# Recognition of a sugar O-acetyltransferase by a nanobody

Target, a sugar O-acetyltransferase from Actinomycetes: MNLTSRLNGLPFDDLDARRTVLTEIFGQPIPDSLSILPPFYCDYGLGASFGEHVFINQGCFFLDYGGIAIGDRVLIGPRVTLSTAGHPVELDERYDFITHAPIVIEDDVWIGAAATVTPGVTIGHGSVVGAGAVVARDVPPLSVVTATSAVERKRLKPASPTTGTAAGAVPDG

Starting binder, a nanobody of 115 residues: QLQLVESGGGLVQAGGSMRLSCAASRNIRRDEMGWHRQAPGKQRELVAKIIGSVAFYADSVKGRFTISRDNTKNTVYLQMNSLKVEDTAVYYCAARDPEEGQDYWGQGTQVTVSS

Here is the predicted structure of the unmutated complex.
């Protein structure tokens, strides 16, 4: 938490400082090709591993204690949450421990803006996760999964024109 | 508890190949599995790790070493090709249990690469 606050307070264009703090956060060297746009948040840091040419857009949250593995050429949209943590669903266990399971994002995956991936999910290579989707089950390779899209429920009427002299307007000739 | 037993180490000439095996005492499907090595007088270093189907490598071994796992046999492998004298080390199998956050280590196997 303190390290991500430091990361997110850096000048946006100071790439050297950004990479130094990211190396501290992840506890290991990061690929030169890794791009993470702040703000970025994680609760552990040491559980995340990245392949080459990964791009992570602004505002992402990784709860990575259970392990997050991201392969090569993965694209992650803004405000994506990857959570490896949960609580037992049974009420009599819920407060006794925290559950963890890894998230695996294979090569060439694209995760759309504001998607959420829950513990234990593998997203197979080349797949696309649509914006706003909640991914709670494995995604096979080369697959597109999406949330329910917005549906028109009502079309509003335009504002009423001012009544009056519209009948006296000069006709287009 | 998790027990890890390495095998496959030994003496090999530079340029040669060797495969290390690590047998686990339970299912390792969700574990981060890895190989570390420690040369004399140096700190233990990560060589390769695999989480699910995704593998990661130290720069010094990229393109030469391959980590893989067979979950039906609860076994992790390290295929080492184009071996160099500087690959000489004791190689340790390691696991991290995501539920407990606890690390488990094998006892190590010696790999010696002769010129």

The site combines short strands with their adjoining loops. The binder's CDR2 lies against target strand residues Ser49, Phe50, Ala69 and Val104 and reaches Glu106, while CDR1 and CDR3 between them meet the target loops bearing Tyr65, Gly66, His100 and Pro102. Binder Lys62, in the framework, forms a salt bridge with target Glu52. Numbering is sequential along each chain and follows no antibody scheme.

All structures and effects described here are predictions from a structural model, unverified by measurement. Each candidate is made from, and compared with, the best design so far, called the reference.

1. For the E99Y variant, binding to the target probably deteriorates sharply. In the reference, Glu99 of CDR3 rests against target His100 and hydrogen-bonds to its backbone. With tyrosine there, the binder cannot be placed reliably. The aromatic ring may be too bulky to fit beside this loop, although no dependable structure is available to show it.

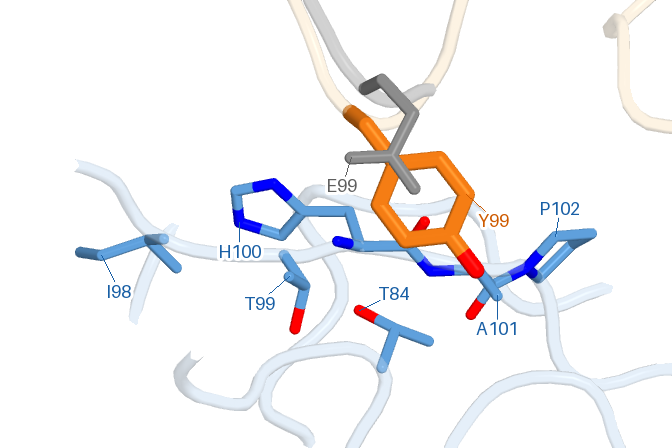
E99Y overlaid on the reference pose, with the old side chain in gray, the new in orange, and target residues including Thr99, His100 and Pro102 in blue. Each close-up shows one of several predicted models, with close polar atoms joined by dashes; only those that persist from model to model count as bonds in the text.

2. The R96Y mutant should bind the target far less avidly than the reference. Arg96 of CDR3 donates a hydrogen bond to the backbone of target Tyr65, and the mutant has no well-defined binding mode. A rigid phenol plausibly cannot deliver a donor to the spot that the long, flexible arginine reaches.

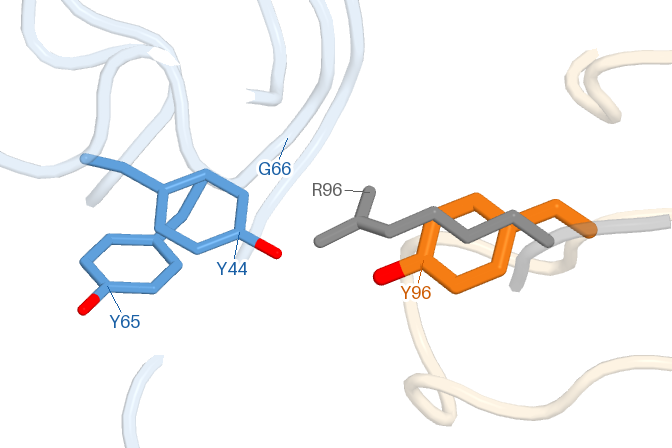
R96Y beside target Tyr44, Tyr65 and Gly66.

3. Binding is evaluated for S53V, which is predicted to hurt it severely. Ser53 of CDR2 hydrogen-bonds to target Glu106, whereas the valine variant yields no trustworthy complex. A likely cause is the exchange of a small hydroxyl side chain, well suited to a carboxylate, for a branched hydrocarbon.

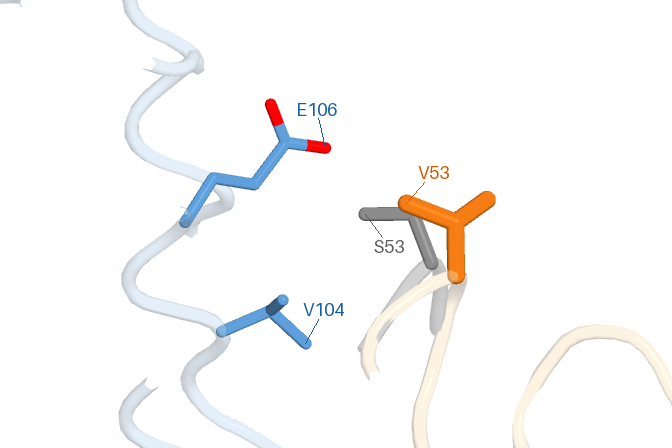
S53V overlaid on the reference pose, near target Val104 and Glu106.

4. The edit under evaluation is R96Q, and the result is expected to be a much looser binder than the reference. Glutamine could in principle replace the hydrogen bond from binder Arg96 to the target Tyr65 backbone, yet the model finds no convincing placement. Polarity alone therefore seems insufficient, and arginine's length or charge may matter too.

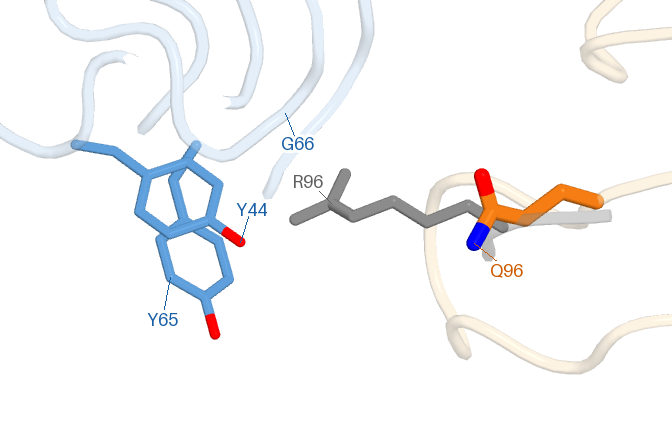
R96Q with target Tyr44, Tyr65 and Gly66.

5. The predicted binding outcome for R30H, relative to the reference, is a gain. Arg30 of CDR1 lies against target Pro102, and histidine keeps the same partner, so the contacts do not explain the difference. A compact imidazole may simply suit the proline ring better than a mobile, charged chain does. R30H is carried forward.

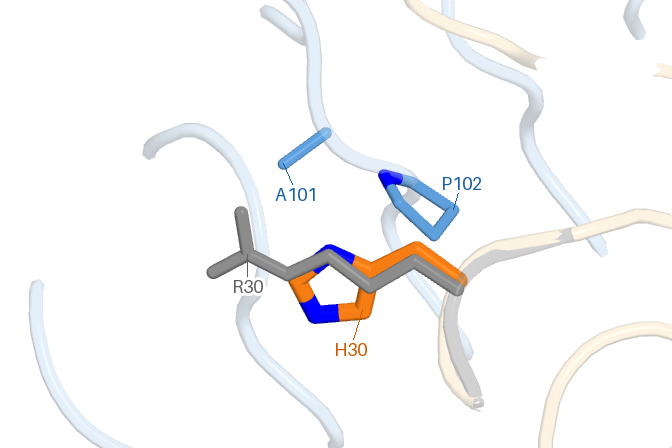
R30H next to target Ala101 and Pro102.

6. The binder is altered by P98T, and its modelled grip on the target loosens. Both proline and threonine at this CDR3 position contact target Gly66. Since the partner is unchanged, the cost may lie within the binder, where proline restricts the backbone and could help hold the loop in shape.

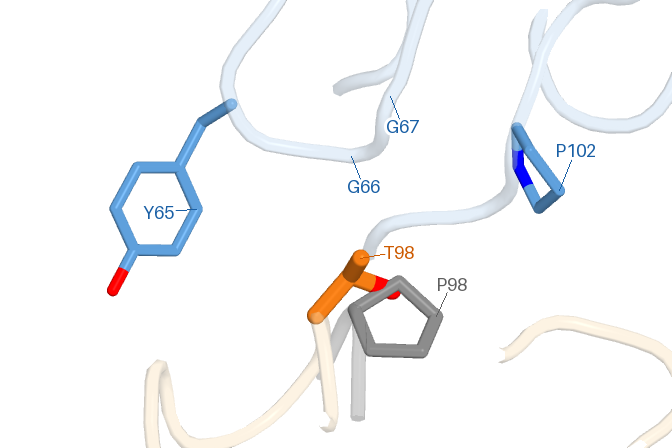
P98T among target Tyr65, Gly66, Gly67 and Pro102.

7. For the S53T/F56M variant, binding probably deteriorates greatly. In the reference CDR2, Ser53 bonds to target Glu106 and Phe56 covers target Ser49, Phe50 and Ala69. The variant's position on the target is uncertain. Threonine keeps a hydroxyl but adds a branch, and methionine gives up a flat aromatic face. Either edit, or both, could be responsible.

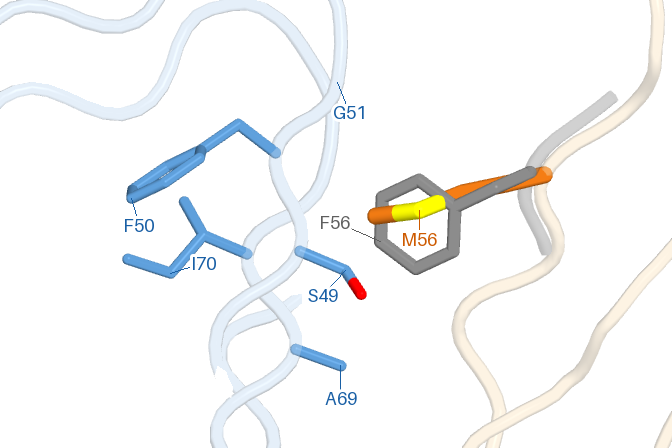
The F56M edit, with target Ser49, Phe50, Gly51 and Ala69.

8. The K49Y mutant should bind much less avidly than the reference. Binder Lys49, in CDR2, hydrogen-bonds to target Ser49, and no reliable arrangement emerges once it is replaced. Tyrosine can also form hydrogen bonds, but its ring presumably fits poorly where a slender chain and terminal amine serve.

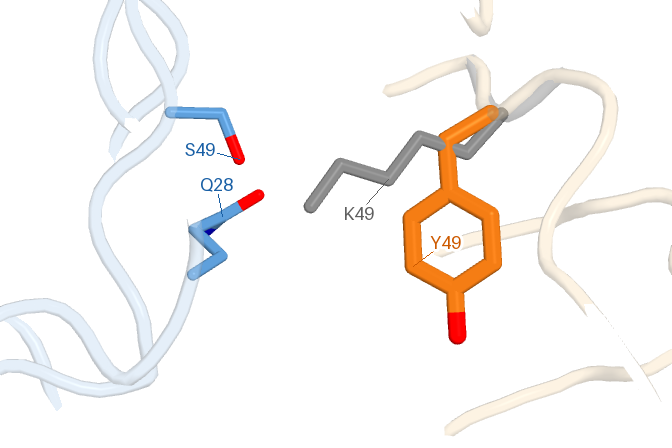
K49Y superimposed on the reference pose, with target Gln28 and Ser49.

9. Binding is evaluated for S53I, which hurts it badly in the model. Isoleucine cannot reproduce the hydrogen bond from binder Ser53 to target Glu106, and the complex becomes ill-defined. Valine, threonine and isoleucine all branch at the beta carbon, so crowding may be a shared problem, though threonine is seen only alongside another edit.

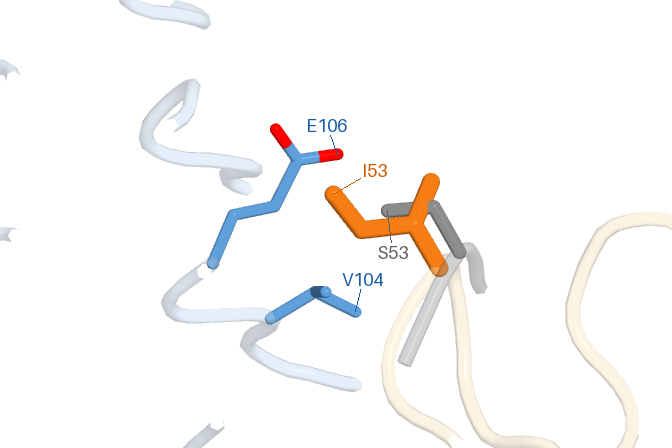
S53I superimposed on the reference pose, beside target Val104 and Glu106.

10. The edit under evaluation is V54K, and the result is predicted to be a far looser binder than the reference. Val54 of CDR2 nestles among target Ala69, Val104 and Glu106. Lysine keeps the Ala69 contact but trades the others for target Gly71 and a salt bridge with Asp107. The new ion pair apparently fails to repay the loss of compact nonpolar packing.

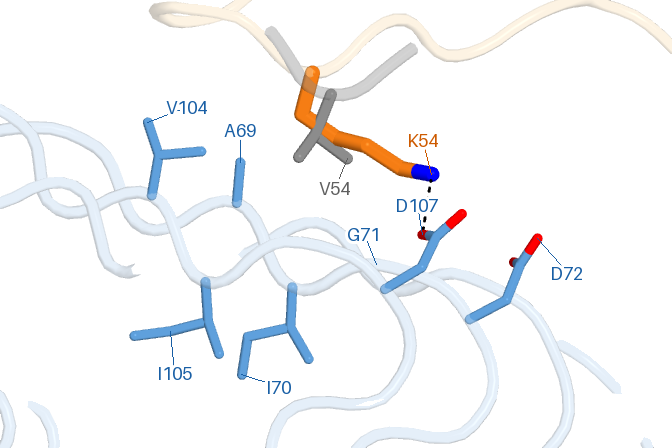
V54K among target Ala69, Gly71, Val104 and Asp107.

11. The computed binding outcome for E99S/E100S, set against the reference, is a gain. Beforehand, Glu99 of CDR3 leans on target Thr99 and His100 and bonds to the latter's backbone, while binder Glu100 only grazes target Tyr65. Afterwards, Ser99 just brushes target Tyr65 and His100, and Ser100 makes a backbone hydrogen bond with Tyr65. The new bond, smaller side chains or reduced negative charge may help, but neither edit can be credited alone. Because the Glu99 contacts are dispensable here, bulk remains a reasonable explanation for E99Y. Both serines join His30 in the reference.

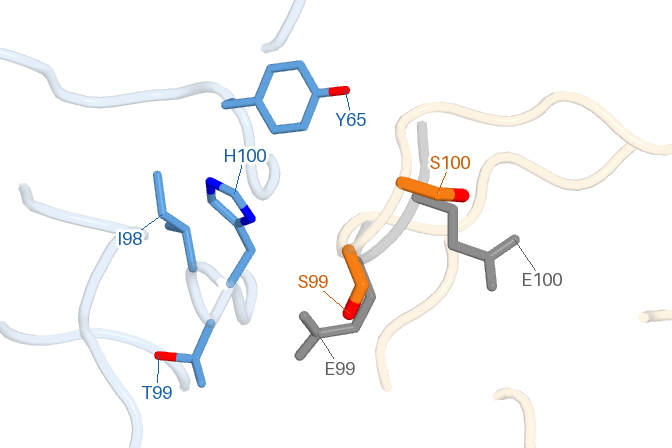
E99S/E100S with target Tyr65, Ile98, Thr99 and His100.

12. The binder is altered by H30R/R96D, and its predicted grip is greatly loosened. The reference has His30 against target Pro102 and Arg96 bonded to the target Tyr65 backbone, while the variant lacks a credible docking geometry. One edit undoes an earlier gain, and the other replaces a long, cationic donor with a short anion. Both plausibly contribute, in unknown shares.

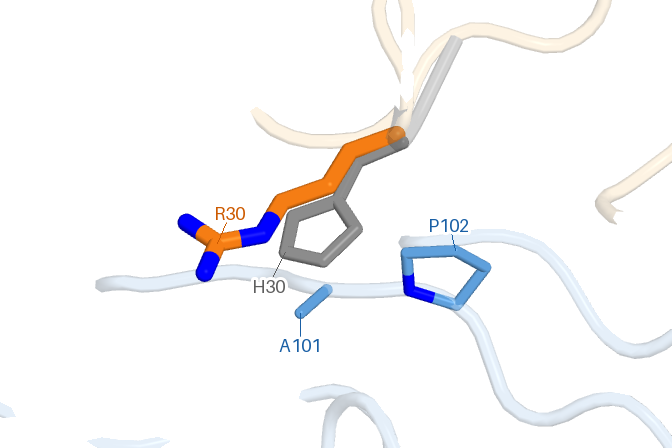
The H30R edit overlaid on the reference pose, near target Ala101 and Pro102.

13. For the P98T variant, now made alongside Ser99 and Ser100, binding probably deteriorates. Threonine again retains proline's contact with target Gly66, leaving the loss unexplained by contacts. Its recurrence in a changed CDR3 supports the inference that proline's value lies in shaping the loop.

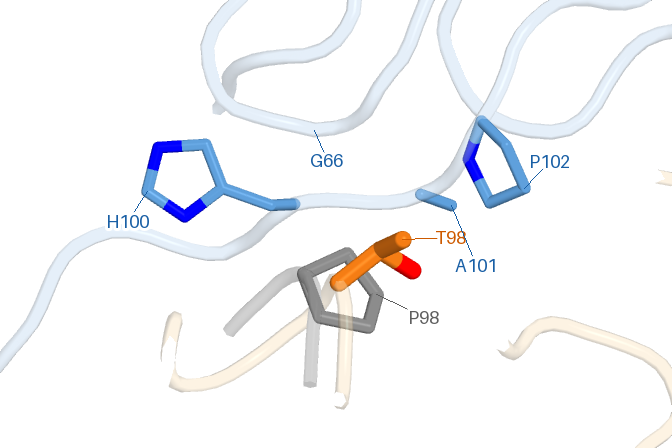
P98T with target Gly66, His100, Ala101 and Pro102.

14. The V54D mutant should bind far less avidly than the reference. Binder Val54 fits against target Ala69, Val104 and Glu106, but with aspartate the model settles on no dependable complex. A carboxylate would be costly to desolvate here and might repel Glu106. Taken with V54K, this suggests that the position tolerates neither charge.

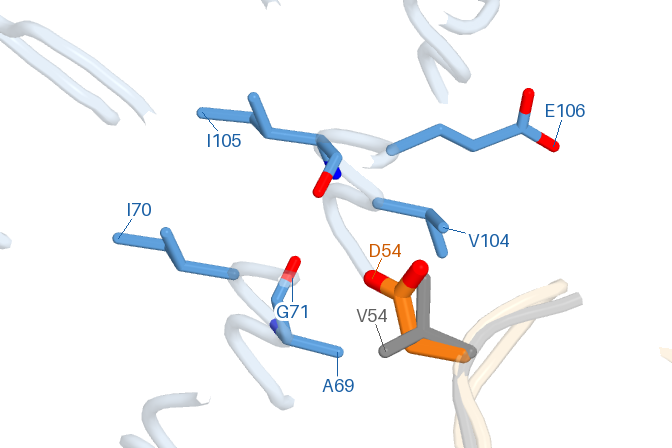
V54D laid onto the reference pose, among target Ala69, Val104 and Glu106.

15. Binding is evaluated for I51L, which is predicted to help it. Ile51 of CDR2 contacts target Ala69, whereas leucine also reaches target Gly67, Ile68 and Pro102. The two side chains are isomers, so the benefit probably comes from shape: moving the branch outward lets a nonpolar group span the strand and its neighbouring loops. I51L is carried forward.

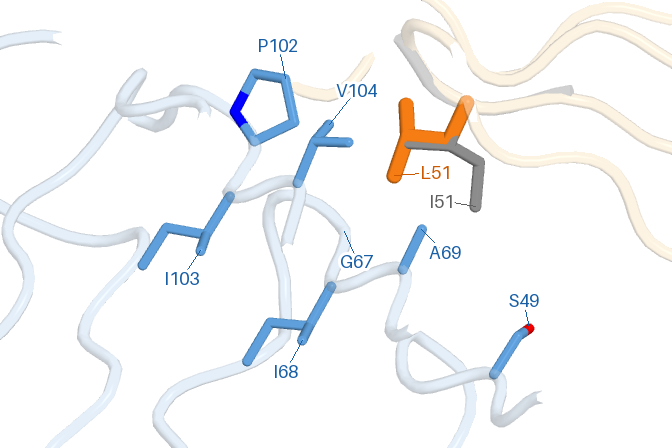
I51L among target Gly67, Ile68, Ala69 and Pro102.

The best design overall is candidate 15, which carries R30H/I51L/E99S/E100S. Its interface is modelled with confidence, and it is predicted to bind far better than the starting nanobody.

Final sequence: QLQLVESGGGLVQAGGSMRLSCAASRNIRHDEMGWHRQAPGKQRELVAKILGSVAFYADSVKGRFTISRDNTKNTVYLQMNSLKVEDTAVYYCAARDPSSGQDYWGQGTQVTVSS

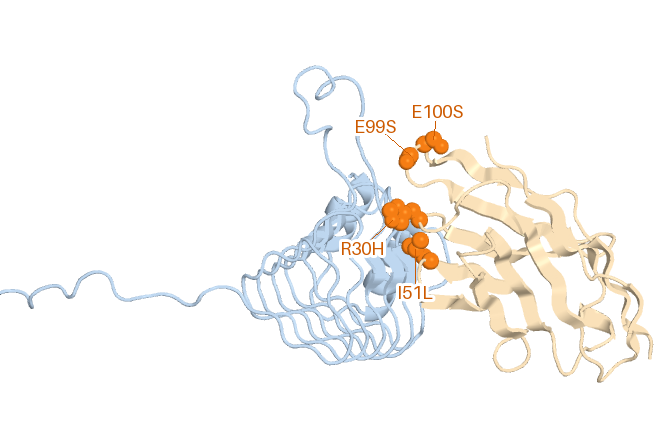
The whole final complex, with the target in pale blue, the binder in pale orange and the side chains of R30H/I51L/E99S/E100S as orange spheres.

Against this target, the predictions favor a closely fitted nonpolar patch in CDR2, with binder Leu51, Val54 and Phe56 gathered around target Ala69. Polar anchors surround it: binder Lys49 to target Ser49, the small hydroxyl of binder Ser53 to target Glu106, and the long binder Arg96 to the target Tyr65 backbone. The salt bridge from binder Lys62 to target Glu52 persists, though its importance is untested, and Phe56 is never varied alone. Facing the target loops, the favored binder has histidine at 30, proline at 98, and small, neutral serines at 99 and 100, taken as a pair.

The predictions disfavor either charge at binder position 54, branched nonpolar residues at 53, tyrosine at 49 or 99, threonine at 98, and every replacement tried for Arg96. They favor keeping the anchors at 49, 53 and 96 while refining the size and shape of the side chains around them.